# Nanobody substitutions against an RNA polymerase sigma factor domain

The target is an RNA polymerase sigma factor 70 region 4 type 2 domain-containing protein from Actinomycetota.

Target sequence, possibly a single domain: MGPLDRVVHDEEQALVRAAFDRLADEDRELLELRVVFGLDAQNVGEMLGKQAGAVRTAQSRALGRLRSNLQEVGG

Starting nanobody, numbered sequentially like the target: QVQLVESGGGLVQAGGSLRLSCAASGSTISDSIIGWYRQAPGKQRDFLAVILSSGRTVYADSVKGRFTISRDNAKNTAYLQMNSLKVEDTAVYYCAAWNFRAGGELYWGQGTQVTVSS

In silico complex, binder last:
């Protein structure tokens, strides 16, 4: 089960897909590592040359941008 | 419906090599995240390697330098080349794929057994 499969309606899943697709590559990659594959912030930090705190901050900002995109595609 | 089928597992002596395949059908893997995991008896499933949607590859420290993930988009297949195998690499190996464009679901294969003997 993926972390986004809690969306129970096809229309909501399509909106999440469109919102995710609008993210910049860096934001999308971070969410793929942290949320989809569940790697911890320290692991992702080692991969990206960042401290774990910076990874968590970047993730929070990426999620904020995803929410913003979701509002745009959902109207 | 996306289907993932692993193959290439088997019995191999320590120090040997195996190449696992993950053939996909029902969707194109070219812009998907493709990952490999393994699960040894009595343990949780462990992350090994992933190809991100950008094409970049990421490895767990335990396999870095010994395992290589790749894909062949024309064959709709991902691979895990495993070198310098150790007895502790014995596990069922799973591929997983995820693509926001294809419905945002994580798909798992059925797994292929790898057994490394001394």
């Amino acid at each position: 089960m993926g972390p986004l499969d809690r969306v129970v309606h096809d229309e909501e899943q399509a909106l999440v897909r469109a919102a995710f697709d609008r993210l910049a590559d860096e934001d999308r990659e971070l969410l793929e590592l942290r949320v989809v594959f569940g790697l911890d912030a320290q692991n992702v930090g080692e991969m990206l040359g960042k401290q774990a705190g910076a990874v968590r901050t970047a993730q929070s900002r990426a999620l904020g941008r995803l929410r913003s995109n979701l509002q745009e595609v959902g109207g | 419906q996306v289907q993932l089928v692993e193959s290439g597992g088997g019995l191999v002596q320590a120090g040997g090599s195996l190449r696992l395949s993950c053939a996909a059908s029902g969707s194109t893997i070219s812009d998907s995240i493709i990952g490999w995991y393994r699960q040894a008896p009595g343990k949780q499933r462990d992350f090994l390697a992933v190809i991100l949607s950008s094409g970049r590859t990421v490895y767990a420290d335990s396999v870095k330098g010994r395992f290589t993930i790749s894909r062949d988009n024309a064959k709709n297949t991902a691979y895990l080349q495993m070198n310098s195998l150790k007895v502790e690499d014995t596990a069922v190996y799973y591929c997983a794929a995820w693509n926001f464009r294809a419905g945002g679901e994580l798909y798992w294969g059925q797994g292929t057994q790898v057994t490394v003997s001394s």

All structures and binding outcomes here come from computation, and none has been measured.

## p.Gly35Ser

What does a small hydroxyl side chain do in CDR1? The candidate ranks level with the starting design, which remains the baseline. Binder Gly35 only grazes target Phe37, and the serine version's placement is too uncertain to interpret.

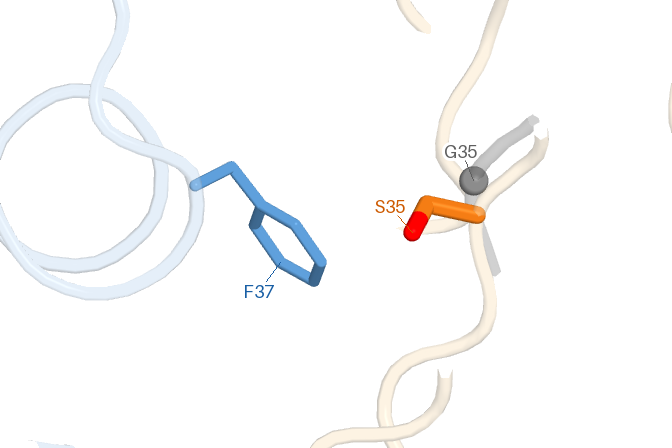
p.Gly35Ser near target Phe37, with the old side chain gray, the new one orange and target residues blue. Here and below, any dashes link polar atoms that lie close in one sampled model; the text follows the consensus of the predictions, so the two can differ.

## p.Gly35Asn

How about an amide at the same position? This candidate ranks lower and is dropped. Asparagine may crowd the spot beside target Phe37, but without a reliable pose that is a guess.

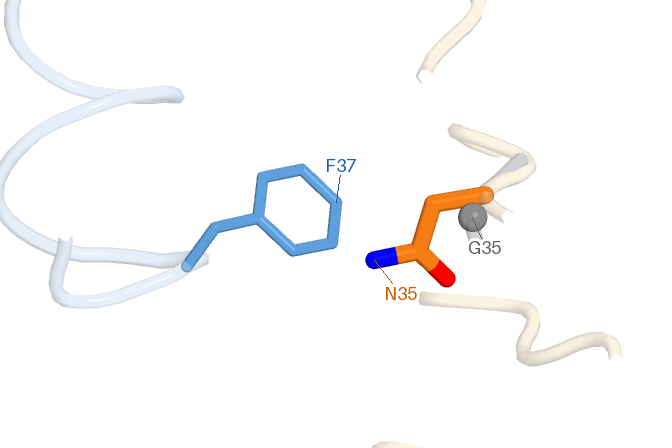
p.Gly35Asn near target Phe37.

## p.Phe100Tyr/p.Gly103Asp

What happens when CDR3 becomes more polar? The pair is predicted to bind better and becomes the baseline. Binder Phe100 lay against target Arg17 and Phe20. Tyrosine keeps the Phe20 contact and hydrogen-bonds to Asp21, as its hydroxyl allows.

Binder Gly103 only brushed target Gln13 and Arg17. Now the backbones of Asp103, Tyr100 and Ala102 hydrogen-bond to Arg17. The loop appears better anchored, though neither substitution can be credited alone.

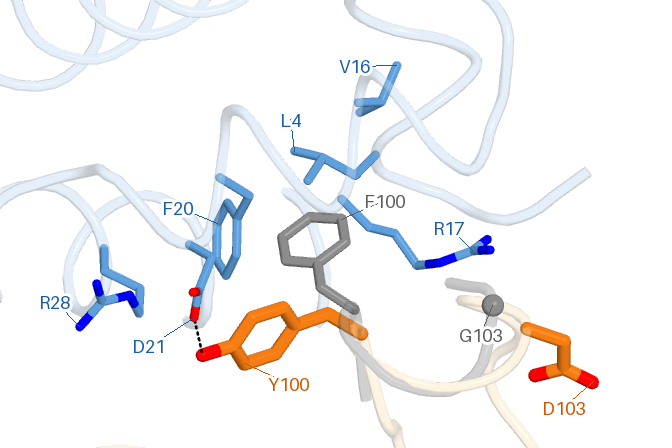
p.Phe100Tyr/p.Gly103Asp with target Arg17, Phe20 and Asp21.

## p.Asp103Ile

Can this CDR3 position take a hydrophobic side chain? Isoleucine is predicted to destabilize the complex, so aspartate stays. Ile103 reaches target Leu4 and Val16, but binder residues 100, 102 and 103 lose their backbone bonds to Arg17, and Trp98 leaves target Phe20. The new nonpolar contacts seem to cost the loop its seating.

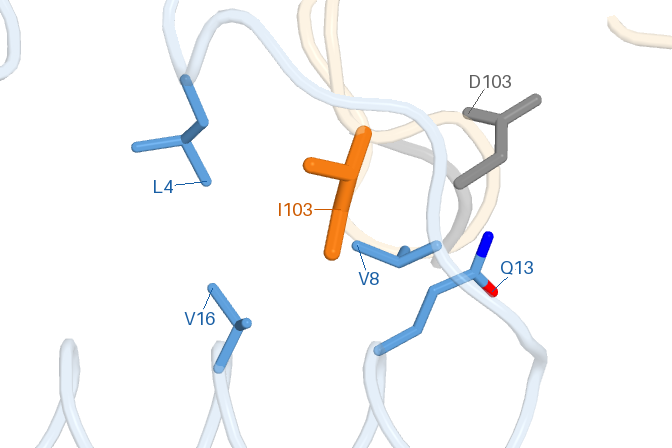
p.Asp103Ile with target Leu4 and Val16, the old binder overlaid on the new pose.

## p.Glu105Lys

What follows a charge reversal further along CDR3? The candidate is predicted to bind worse and is set aside. Binder Glu105 hydrogen-bonds to the backbone of target Met1 and Gly2, whereas lysine merely skims that end of the chain. Binder Asp103 also loses its bond to target Arg17.

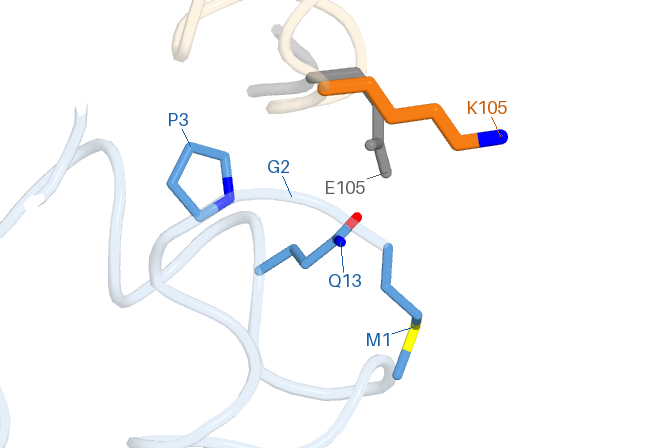
p.Glu105Lys with target Met1, Gly2 and Pro3.

## p.Glu105Arg

Does arginine behave differently? It also ranks lower, leaving Glu105 in place. Arg105 finds no lasting partner, and binder Tyr100 and Asp103 lose their backbone bonds to target Arg17. Both positive residues lack glutamate's ability to accept hydrogen bonds from backbone amides, which may explain both results.

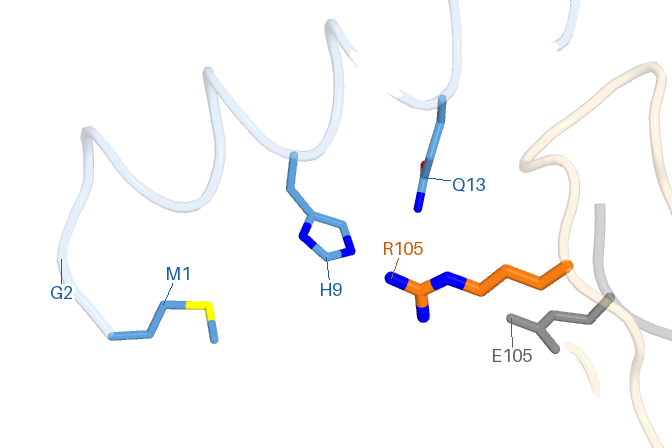
p.Glu105Arg with target Met1 and Gly2.

## p.Arg101Tyr

Can an aromatic ring replace this CDR3 charge? Predicted binding weakens, and the baseline stands. Binder Arg101 forms a salt bridge with target Asp21. Tyrosine instead leans on and hydrogen-bonds to target Arg17, while binder Tyr100 loses contacts with Arg17 and Asp21. The charge pair probably helps position the loop.

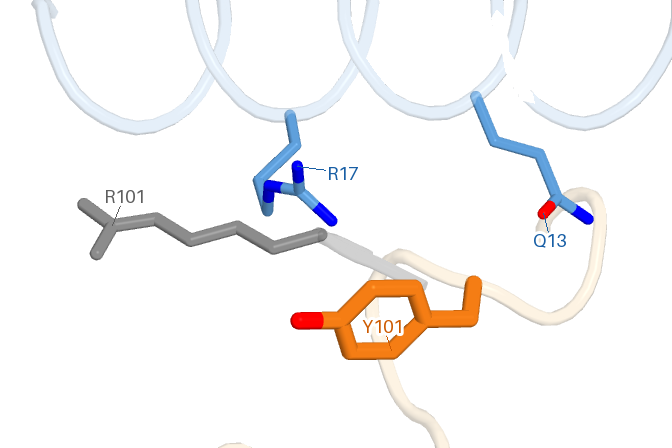
p.Arg101Tyr with target Gln13 and Arg17, the old binder overlaid on the new pose.

## p.Gly35Trp/p.Val50Ile

What does extra bulk in CDR1 and CDR2 do? This candidate ranks far lower and is discarded. Binder Val50 rests against target Phe37, with Gly35 just within reach of it. No dependable pose emerges after the change. Crowding by tryptophan is plausible, but this pair cannot separate the two effects.

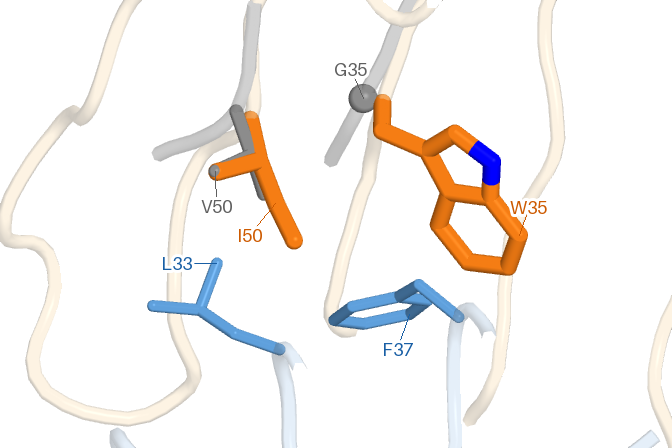
p.Gly35Trp/p.Val50Ile with target Leu33 and Phe37.

## p.Val58Ile

Does one more carbon matter at this CDR2 position? The ranking hardly moves, so the baseline holds. Valine and isoleucine both touch target Met47, and the extra reach apparently adds little.

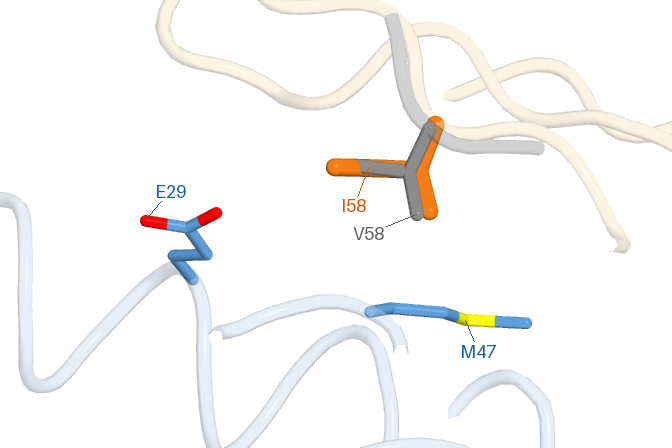
p.Val58Ile with target Glu29 and Met47.

## p.Val58Thr

And a polar residue shaped like valine? Threonine is predicted to stabilize the complex and joins the baseline. It still touches target Met47, but its surroundings shift. Binder Leu52 takes over a Met47 contact from Phe47, the Tyr59 backbone bonds to target Asn43, and Lys64 forms a salt bridge with target Glu46. Binder Ser53 loses its bonds to target Glu32.

The gain may come from this repositioning, though the contacts do not show how threonine causes it.

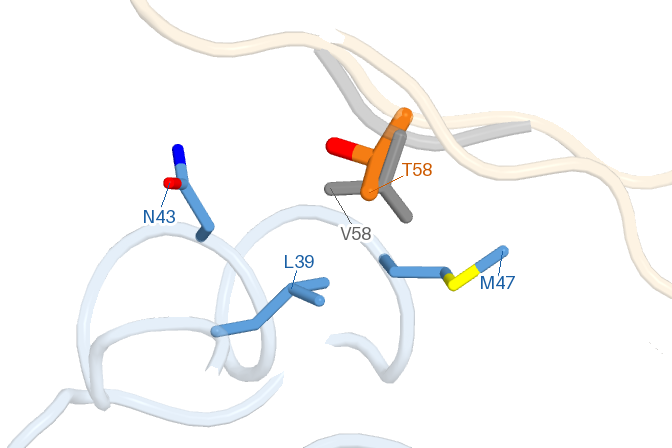
p.Val58Thr with target Asn43 and Met47, the old binder overlaid on the new pose.

## p.Ile33Thr

How does threonine fare in CDR1? It ranks higher and is carried forward. Binder Ile33 presses a hydrocarbon against both Phe37 and the charged Glu32 of the target. Thr33 keeps the ring contact and hydrogen-bonds to Glu32, likely a better match for this mixed surface. Binder Trp98 gives up its own bond to Glu32 and touches target Leu4.

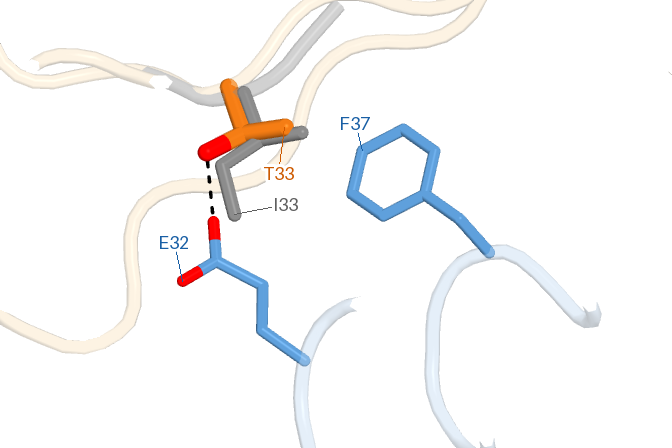
p.Ile33Thr with target Glu32 and Phe37.

## p.Trp98Phe/p.Gly104Leu

What if one CDR3 side chain shrinks while another grows? The combination is predicted to bind better and forms the new baseline. Phe98 keeps tryptophan's contacts with target Glu32, Val36 and Phe37, but not Leu4 or Phe20. Where binder Gly104 made only glancing contact, leucine lies against target Val16 and Arg17.

That added packing may outweigh the losses, which include binder Glu105's bond to target Gln13, but neither change is tested alone.

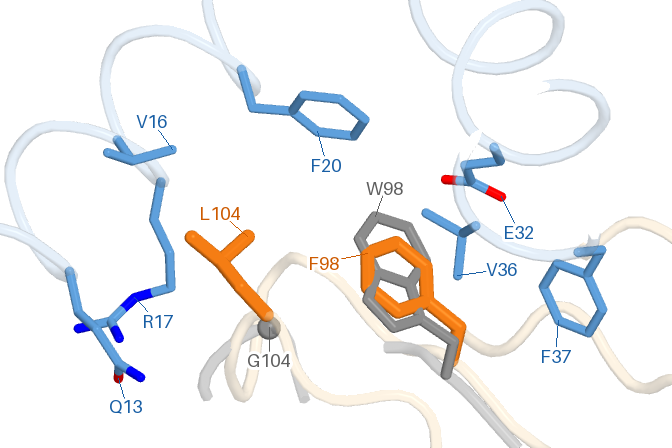
p.Trp98Phe/p.Gly104Leu with target Val16, Arg17, Val36 and Phe37.

## p.Gly35Tyr

Does a tyrosine ring suit position 35 of this baseline? It is predicted to bind worse, so glycine stays. Tyr35 reaches target Phe37 and Leu39, but binder Tyr37 loses both its packing against Phe37 and its bond to that residue's backbone. Binder Leu106 also leaves target Val36. The ring seems to displace useful neighbors.

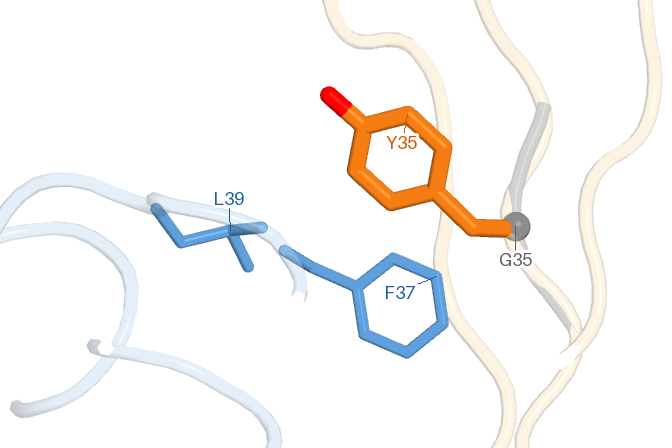
p.Gly35Tyr with target Phe37 and Leu39.

## p.Ile34Met/p.Gly35Arg

What about two long, flexible side chains in CDR1? The pair ranks far lower and is not kept. Binder Ile34 scarcely meets target Phe37, and methionine makes no persistent contact. Arg35 takes over binder Tyr37's packing and backbone bond at Phe37. This resembles the displacement by Tyr35, although Met34 may share the blame.

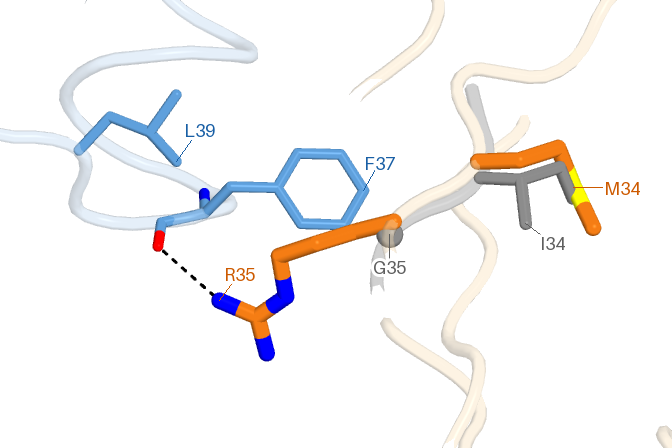
p.Ile34Met/p.Gly35Arg with target Phe37 and Leu39.

## p.Val50Ile

What does this CDR2 substitution do alone? Predicted binding is essentially unchanged, and valine remains. Binder Val50 now touches target Leu33, and isoleucine adds Phe37 and Leu39 without evident benefit. This points toward tryptophan as the problem in p.Gly35Trp/p.Val50Ile, though the baseline has since changed.

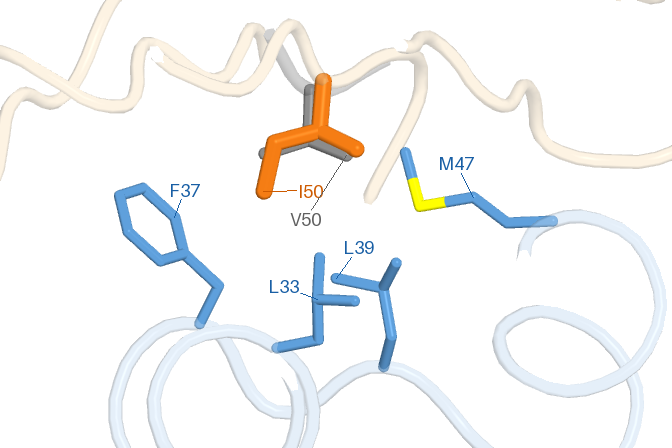
p.Val50Ile with target Leu33, Phe37 and Leu39.

## p.Asp103Glu

Does a longer acid matter in CDR3? The candidate ranks about even, and the baseline is retained. By now binder Asp103 only brushes target Gln13 and Arg17, and glutamate has no consistent partner, so there seems little to gain or lose.

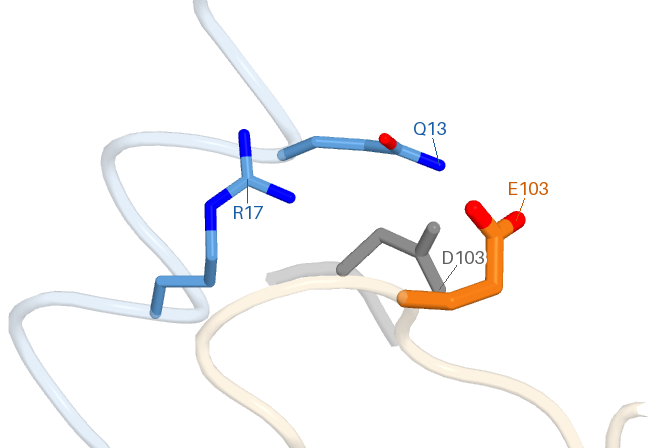
p.Asp103Glu with target Gln13 and Arg17.

## p.Ala96Ile/p.Ala97Tyr

Can the base of CDR3 hold larger residues? The pair is predicted to destabilize the complex and is left out. Both alanines sit at the fringe of target Phe37. Ile96 meets the ring, while Tyr97 finds no stable contact. Binder Tyr37, Val50 and Arg56 lose contacts with target Phe37, Leu33 and Met47, respectively, suggesting that one or both substitutions disturb the fit.

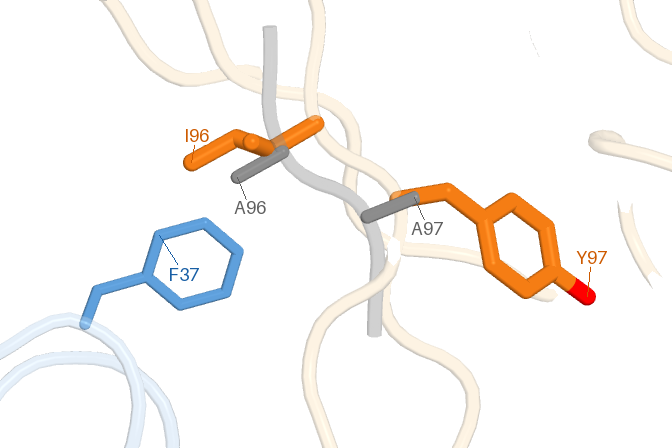
p.Ala96Ile/p.Ala97Tyr with target Phe37.

## The resulting design

The best design carries p.Ile33Thr/p.Val58Thr/p.Trp98Phe/p.Phe100Tyr/p.Gly103Asp/p.Gly104Leu. It ranks far above the start, with a confidently modelled interface.

Its sequence: QVQLVESGGGLVQAGGSLRLSCAASGSTISDSTIGWYRQAPGKQRDFLAVILSSGRTTYADSVKGRFTISRDNAKNTAYLQMNSLKVEDTAVYYCAAFNYRADLELYWGQGTQVTVSS

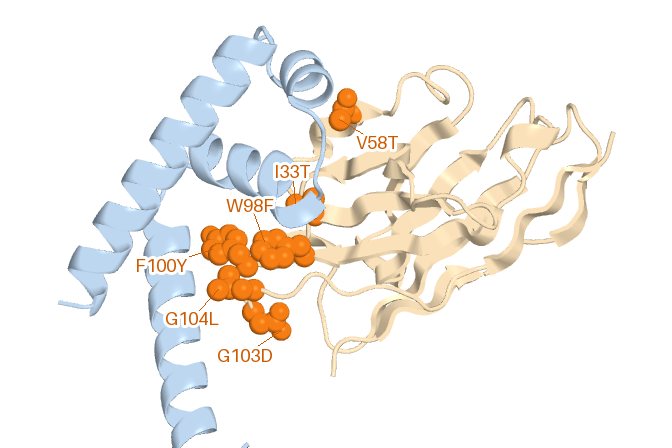
The final complex, with the target pale blue, the binder pale orange and substituted side chains as orange spheres.

## What this target wants from a binder

The predictions favor closely fitted nonpolar contact around target Leu33, Val36, Phe37, Leu39 and Met47. Binder Tyr37, Phe47 and Phe98 supply rings, while Val50, Leu52 and Leu106 supply aliphatic surface. Threonine is preferred at binder position 33, where it bonds to target Glu32, and at 58, beside target Met47.

Along the target's first helix, the favored CDR3 has Tyr100 against Phe20 and bonded to Asp21 and Arg28, with Leu104 covering Val16 and Arg17. Both arrived in paired substitutions, so their individual worth is uncertain. Positive binder residues meet the target's acids: Arg101 with Asp21, Arg56 with Glu29 and Lys64 with Glu46.

The predictions argue against anything larger than serine at binder position 35, enlarging 96 and 97 together, tyrosine at 101, isoleucine in place of an acid at 103, and a positive charge at 105. Above all, they disfavor added bulk near target Phe37 that displaces contacts already there.